# Editing a nanobody against an RlpA family protein

The starting design was a nanobody modelled against a septal ring lytic transglycosylase of the RlpA family, from Chitinophagaceae.

Target sequence: MLGVSCKPRQHTAPSMPDIGSLGNEVGHAIIIPAILHGLTTASGEKYDSTRYTGAHKSLPFGTKVLVTHTLNGKTVTVKIIDRGLVGSGQVIALSKAAAMKLDTNKIISMPVRVRYQE

Starting nanobody: QVQLVESGGGLVQAGDSLRLSCAASGRTFKGYWMGWFRQAPGKERERVASIRIDINRTDYADSVKGRFTISRDNAKRTLYLQMNTLKPEDTAVYYCAALIRSAGLYWGQGTQVTVSS

The predicted pose of the binder on its target:
Amino acid sequence: MLGVSCKPRQHTAPSMPDIGSLGNEVGHAIIIPAILHGLTTASGEKYDSTRYTGAHKSLPFGTKVLVTHTLNGKTVTVKIIDRGLVGSGQVIALSKAAAMKLDTNKIISMPVRVRYQE
Amino acid sequence: QVQLVESGGGLVQAGDSLRLSCAASGRTFKGYWMGWFRQAPGKERERVASIRIDINRTDYADSVKGRFTISRDNAKRTLYLQMNTLKPEDTAVYYCAALIRSAGLYWGQGTQVTVSS
């Protein structure tokens, strides 16, 4: 019947693969090389490869996010301080220290879930 | 495939200028970050100058501020380092580097700059 498809629940938009709630993204993380230590990021903070920080396309700077490696379950909480570095299929770029917390092998990218924590 | 090829090095006298070039192929010139590093004999490789393309920010080592200028020419897919007022302590092999979105930091093979007093 025609009228049933007009419900305006479109925001809970399950078309997104997120199951948790708002602020839940799944994709790949990439690692910011340690040799970039000391460079000024988009927030104006300098990248410190020994701290738990990340880059995200749109989250406000200062946002704390929980990053979970989806294959091994390990987690790290990072502060968003930068933009850029990520492309298609990539949801976050992680500091070297944060990446090492999730996987100590030589890795180019890893499958992750990102959830907001404040 | 990512390729970076440096050129423009040579032997010069203190006070001279040189312009280094780094020809980039593939998507490296469309990357987020490119830079110049140098390594003098017996020393660690150090960052000299870099550009974050996505936020239009350049950074310089204190030892070269005011003397060196990084720039790029998108049409020629080339990164430059203009080095003015060269000093003997600028003697080093200079390397071009680029960071691309798939988390790679790629290097050229380097070009020698020698500054005699």

Residues are numbered sequentially along each chain, not by an antibody scheme. Every structure and effect on binding described here was computed, not measured.

The nanobody sat across two stretches of the target. On the first, its W33 lay against target L36 and L39, while its F37, L105 and W107 gathered around target I35, in a helix. On the second, a loop, its R52 formed a salt bridge with target D82, and its Y32, L99 and R101 covered target L85 to G87. This design was the first reference, the running best against which a variant was judged.

## 1. S50R and D59P

In CDR2, S50 grazed target L39 and D59 rested against it. With both replaced, the modelled interface deteriorated sharply, and no reliable pose emerged. A bulky arginine may have crowded the site, or proline may have strained the backbone.

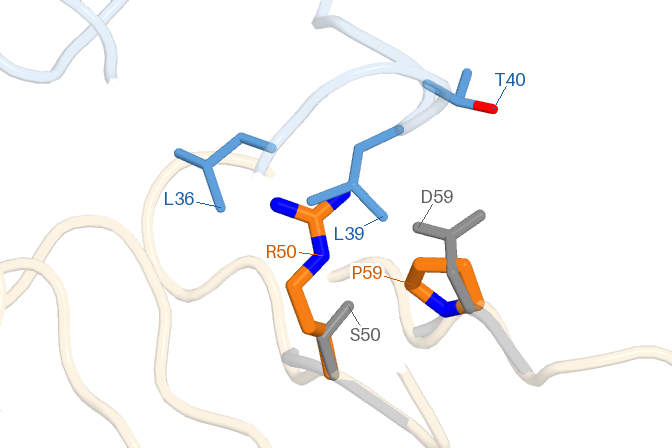
S50R and D59P laid onto the earlier pose near target L36, L39 and T40, with old side chains gray, new ones orange and target residues blue. Here and below, any dashes link polar atoms that lie close in one sampled model; the text counts only contacts that most of the models share.

## 2. R101P

R101, in CDR3, lay against target V86 and G87. Proline left the modelled interface about level and was not kept. It still touched target V86, although binder L105 lost target I35. Arginine's charge therefore seemed dispensable here.

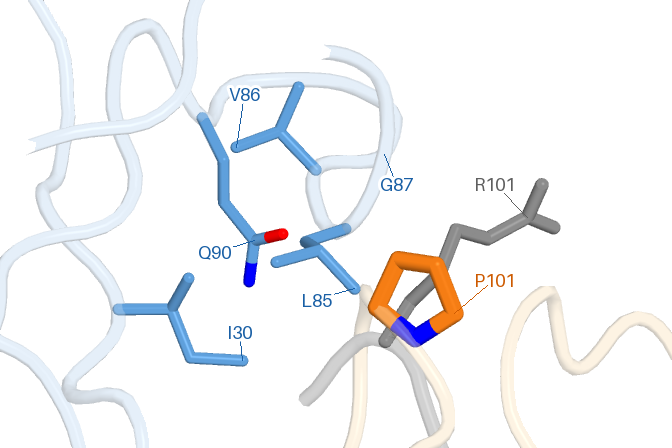
R101P beside target L85, V86 and G87.

## 3. D54S

D54, in CDR2, only brushed target R83 and G84. The modelled interface deteriorated with serine, which skimmed target G84 and L85, while binder L105 came away from target I35. Removing a negative charge near target R83 may have cost some attraction.

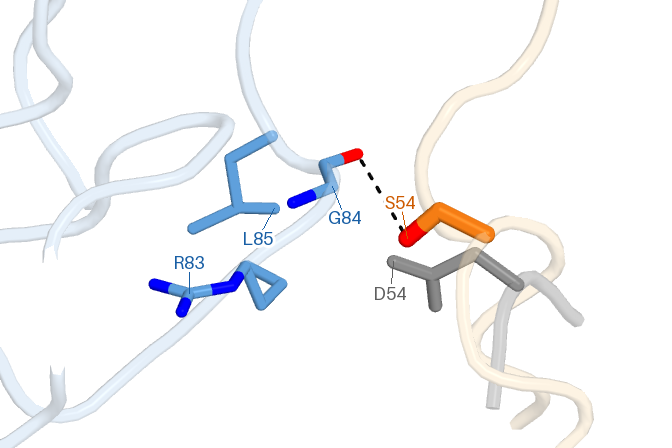
D54S near target R83, G84 and L85.

## 4. K30S and L105V

K30, in CDR1, had no lasting target contact, while L105, in CDR3, leaned on target I35. The modelled interface improved, and this variant became the reference.

S30 remained free of the target, V105 kept the contact with target I35, and binder I55 gained one with target T41. The smaller valine may have let the nanobody settle differently, but neither edit was tested alone.

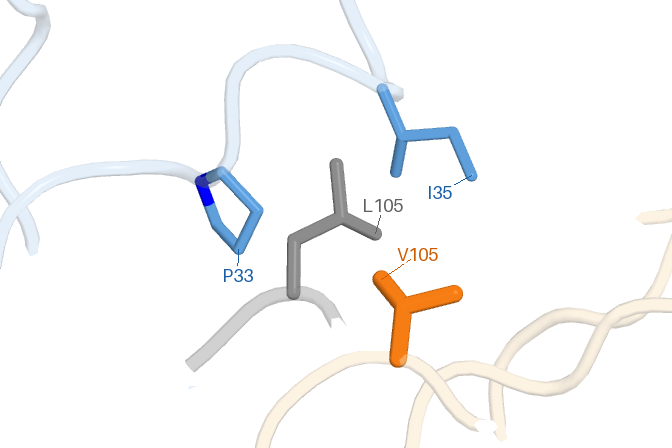
L105V beside target P33 and I35.

## 5. Y32I and A103F

Y32, in CDR1, rested on target L85, and A103, in CDR3, made no regular contact. Together the edits improved the modelled interface, so both were carried forward.

I32 only grazed target L85, F103 found no steady partner, and binder L99 lost a contact with target L36 present in the previous reference. These contacts did not explain the gain.

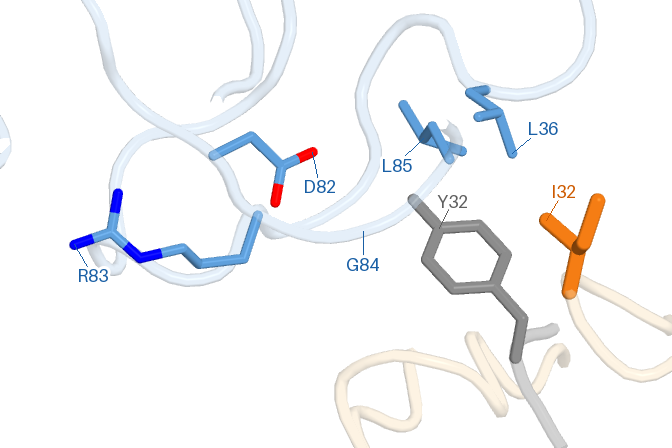
Y32I with target L36 and the loop from D82 to L85.

## 6. W33Q and D54V

In the reference, W33 of CDR1 lay across target I35, L36 and L39, and binder D54 hydrogen-bonded to the backbone of target L85. A large deterioration of the modelled interface followed, with no dependable pose. Glutamine probably covered the hydrophobic patch poorly, and valine's side chain cannot hydrogen-bond, so either edit could have contributed.

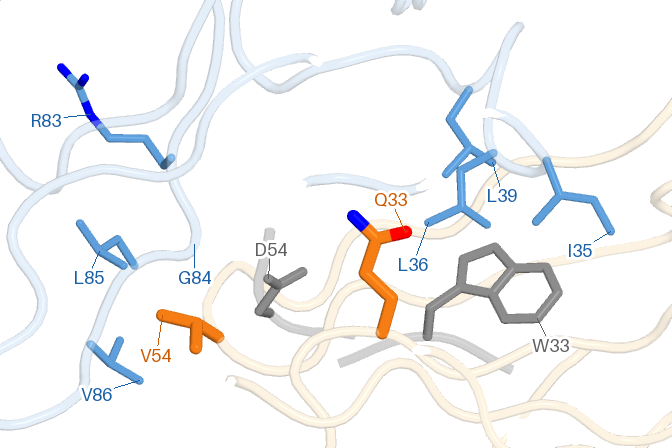
W33Q and D54V with target I35, L36, L39 and L85.

## 7. R57I

R57, in CDR2, touched target T40 and hydrogen-bonded to the backbone of target T41 and A42. The modelled interface was essentially unchanged, and the reference stayed.

I57 kept the packing on target T40 without the hydrogen bonds, while binder L99 regained target L36. Those bonds may have been worth little, or the new packing may have offset their loss.

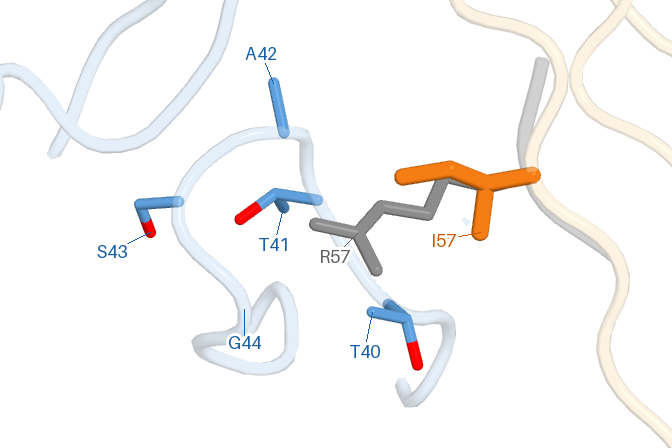
R57I beside target T40, T41 and A42.

## 8. L99V and R101S

Within CDR3, L99 met target P33, while R101 touched target G87 and hydrogen-bonded to the backbone of target L85 and V86. Shortening both made the modelled interface deteriorate severely.

The new residues made only glancing contacts. Binder S102 gained a backbone bond to target G87 and binder V105 reached target P33, but binder R52 and D54 lost their contacts with target L85, and binder I55 lost target T41. The disturbance apparently spread into CDR2.

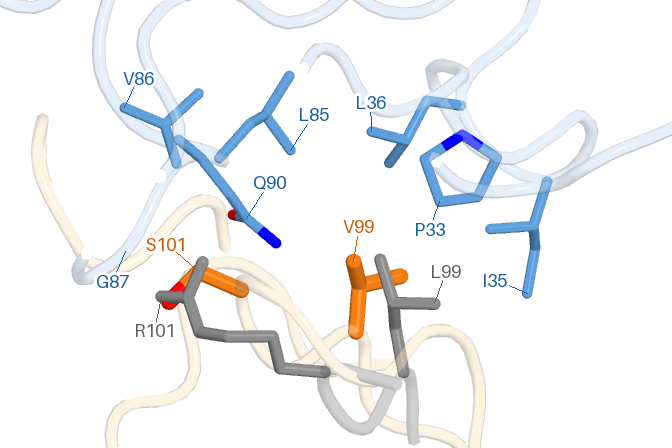
L99V and R101S with target P33, L36, L85, V86 and G87.

## 9. L99V

This variant isolated the edit at L99, the neighbour of target P33. The modelled interface deteriorated, though less than with the pair.

V99 scarcely reached target P33 and I35, and binder R57 lost its bonds to the target backbone. Leucine's extra length seemed to matter, and R101S had probably added to the previous loss.

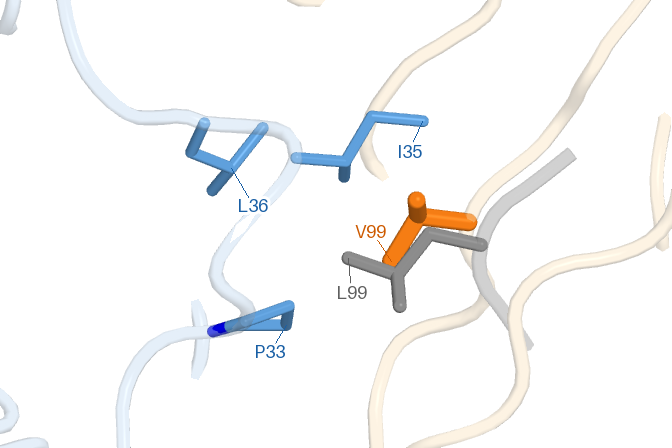
L99V near target P33, I35 and L36.

## 10. R52Y

R52, in CDR2, paired with target D82, hydrogen-bonded to the backbone of target R83 and lay against target L36 and L85. With tyrosine, the modelled interface deteriorated greatly, and the nanobody could not be placed with confidence. A rigid, neutral ring presumably could not replace a long, positive side chain facing an aspartate.

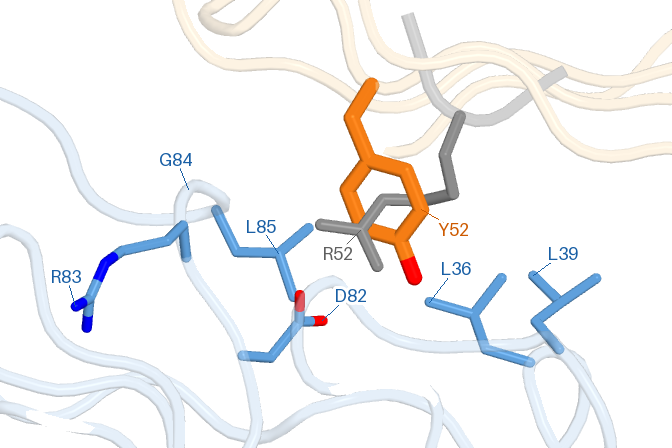
R52Y with target L36, D82, R83 and L85.

## 11. N56D and G104E

Neither N56 in CDR2 nor G104 in CDR3 consistently touched the target. The modelled interface held steady, and the edits were dropped.

Neither acidic side chain engaged the target, which may explain the tolerance. Binder I32, L99 and F103 gained contacts with target L85, L36 and I30, respectively, without a net benefit.

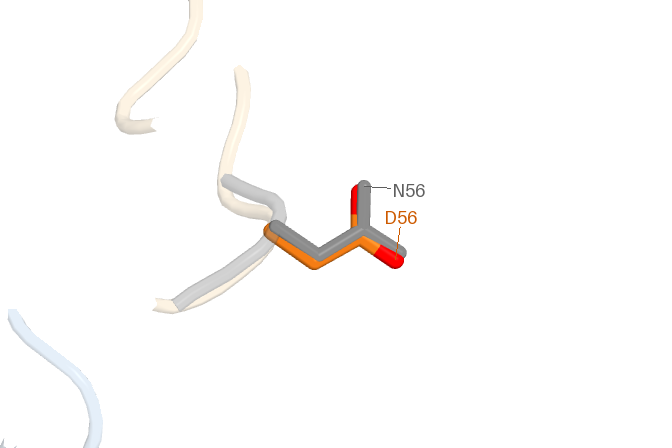
N56D, with no target residue close enough to draw.

## 12. R52K and R57T

Binder R52 held the salt bridge to target D82, and binder R57 ran along target T40 to A42. Replacing both caused the modelled interface to deteriorate.

K52 preserved the salt bridge and the bond to target R83, but T57 had no stable contact. The pose shifted: binder W33 traded target I35 and L39 for L85, and binder R47 lost its backbone bond to target H37. Keeping the charge may have limited the damage, though the two edits' effects could not be separated.

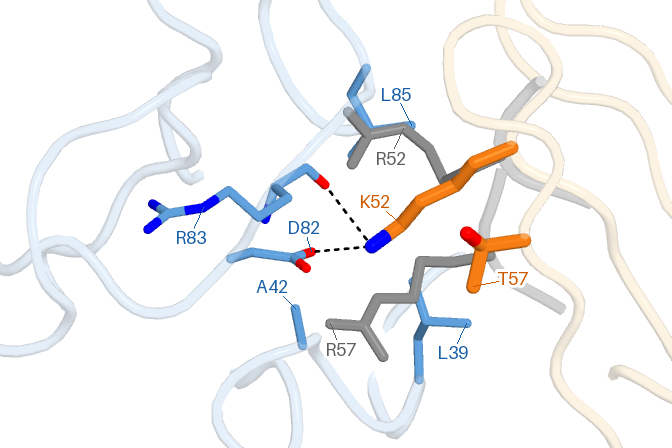
R52K and R57T near target A42, D82, R83 and L85, with the old binder laid onto the new pose.

## 13. R52Y and D54W

Both original residues gripped the same loop, binder R52 at target D82 and R83, and binder D54 at target L85. The modelled interface deteriorated steeply, leaving no trustworthy pose. R52Y alone had done likewise, so tryptophan evidently offered no rescue.

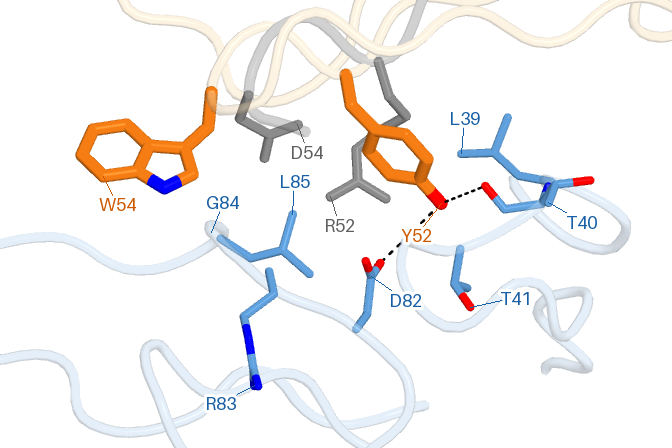
R52Y and D54W beside the target loop from D82 to L85.

## 14. W33L and A97D

Binder W33 covered target I35, L36 and L39, whereas A97, in CDR3, had no persistent contact. In this variant the modelled interface deteriorated.

L33 merely skimmed that patch, and D97 brushed target I35. Despite some new packing elsewhere, framework residues F37 and R47 lost target I35 and H37, respectively. Leucine may have been too small, or aspartate unwelcome beside a hydrophobic surface.

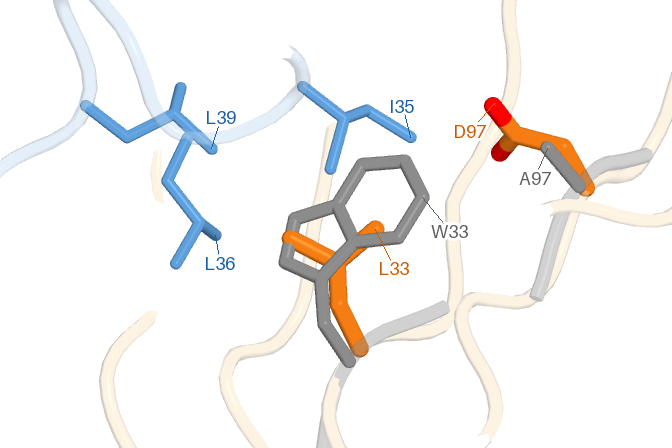
W33L and A97D with target I35, L36 and L39.

## 15. R52Q and R57Y

These edits replaced the binder arginines that bonded to target D82 and R83 and to target T41 and A42. The modelled interface deteriorated heavily, and the pose was uncertain. Losing the positive charge at binder position 52 was a likely cause, as with R52Y, though R57Y may have contributed.

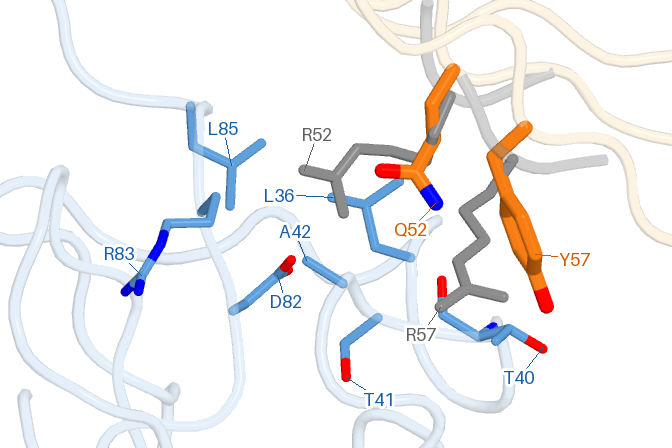
R52Q and R57Y laid onto the earlier pose near target T40, A42, D82 and R83.

## 16. G31L

G31, in CDR1, had no sustained contact with the target. Leucine improved the modelled interface, and the variant became the reference.

L31 made no steady contact either, but binder I32 now rested on target L85, and binder L99 on target L36. Replacing a flexible glycine may have helped position the neighbouring residues.

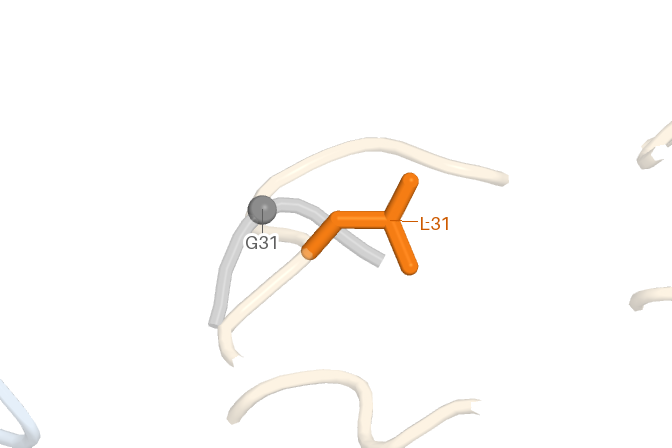
G31L, with no target residue near enough to draw.

## The best design and what this target wants

Variant 16 was the best overall. It carried K30S, G31L, Y32I, A103F and L105V, and its confidently modelled interface was greatly improved over the start.

Final nanobody: QVQLVESGGGLVQAGDSLRLSCAASGRTFSLIWMGWFRQAPGKERERVASIRIDINRTDYADSVKGRFTISRDNAKRTLYLQMNTLKPEDTAVYYCAALIRSFGVYWGQGTQVTVSS

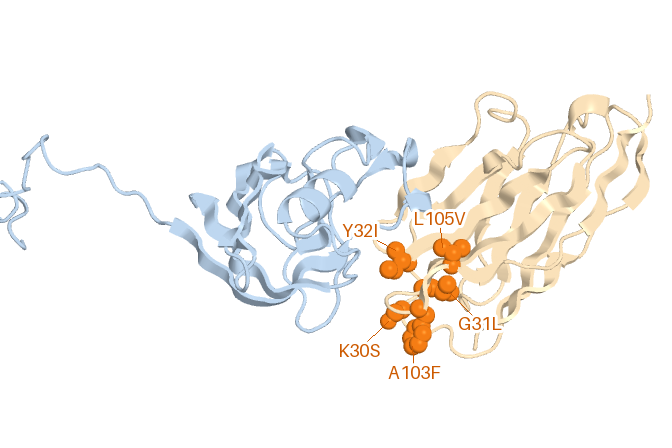
The final complex, with the target pale blue, the binder pale orange and side chains that differ from the start as orange spheres.

The predictions favored an arginine at binder position 52, facing target D82, and a large aromatic at binder position 33, covering target I35, L36 and L39, although W33 was only edited in pairs. They also preferred leucine to valine at binder position 99, against target P33, and aspartate to serine at binder position 54, near target R83 and L85. In the final model, binder F37 and V105 gave hydrophobic cover to target I35, while binder D59 bonded to target T40 and K46.

Binder positions 57 and 101 tolerated nonpolar replacements that kept some packing, and the gains came from CDR1 and CDR3 edits around an intact core. The predictions argued against neutralizing R52, shrinking the side chains at W33 or L99, and combining S50R with D59P beside target L39.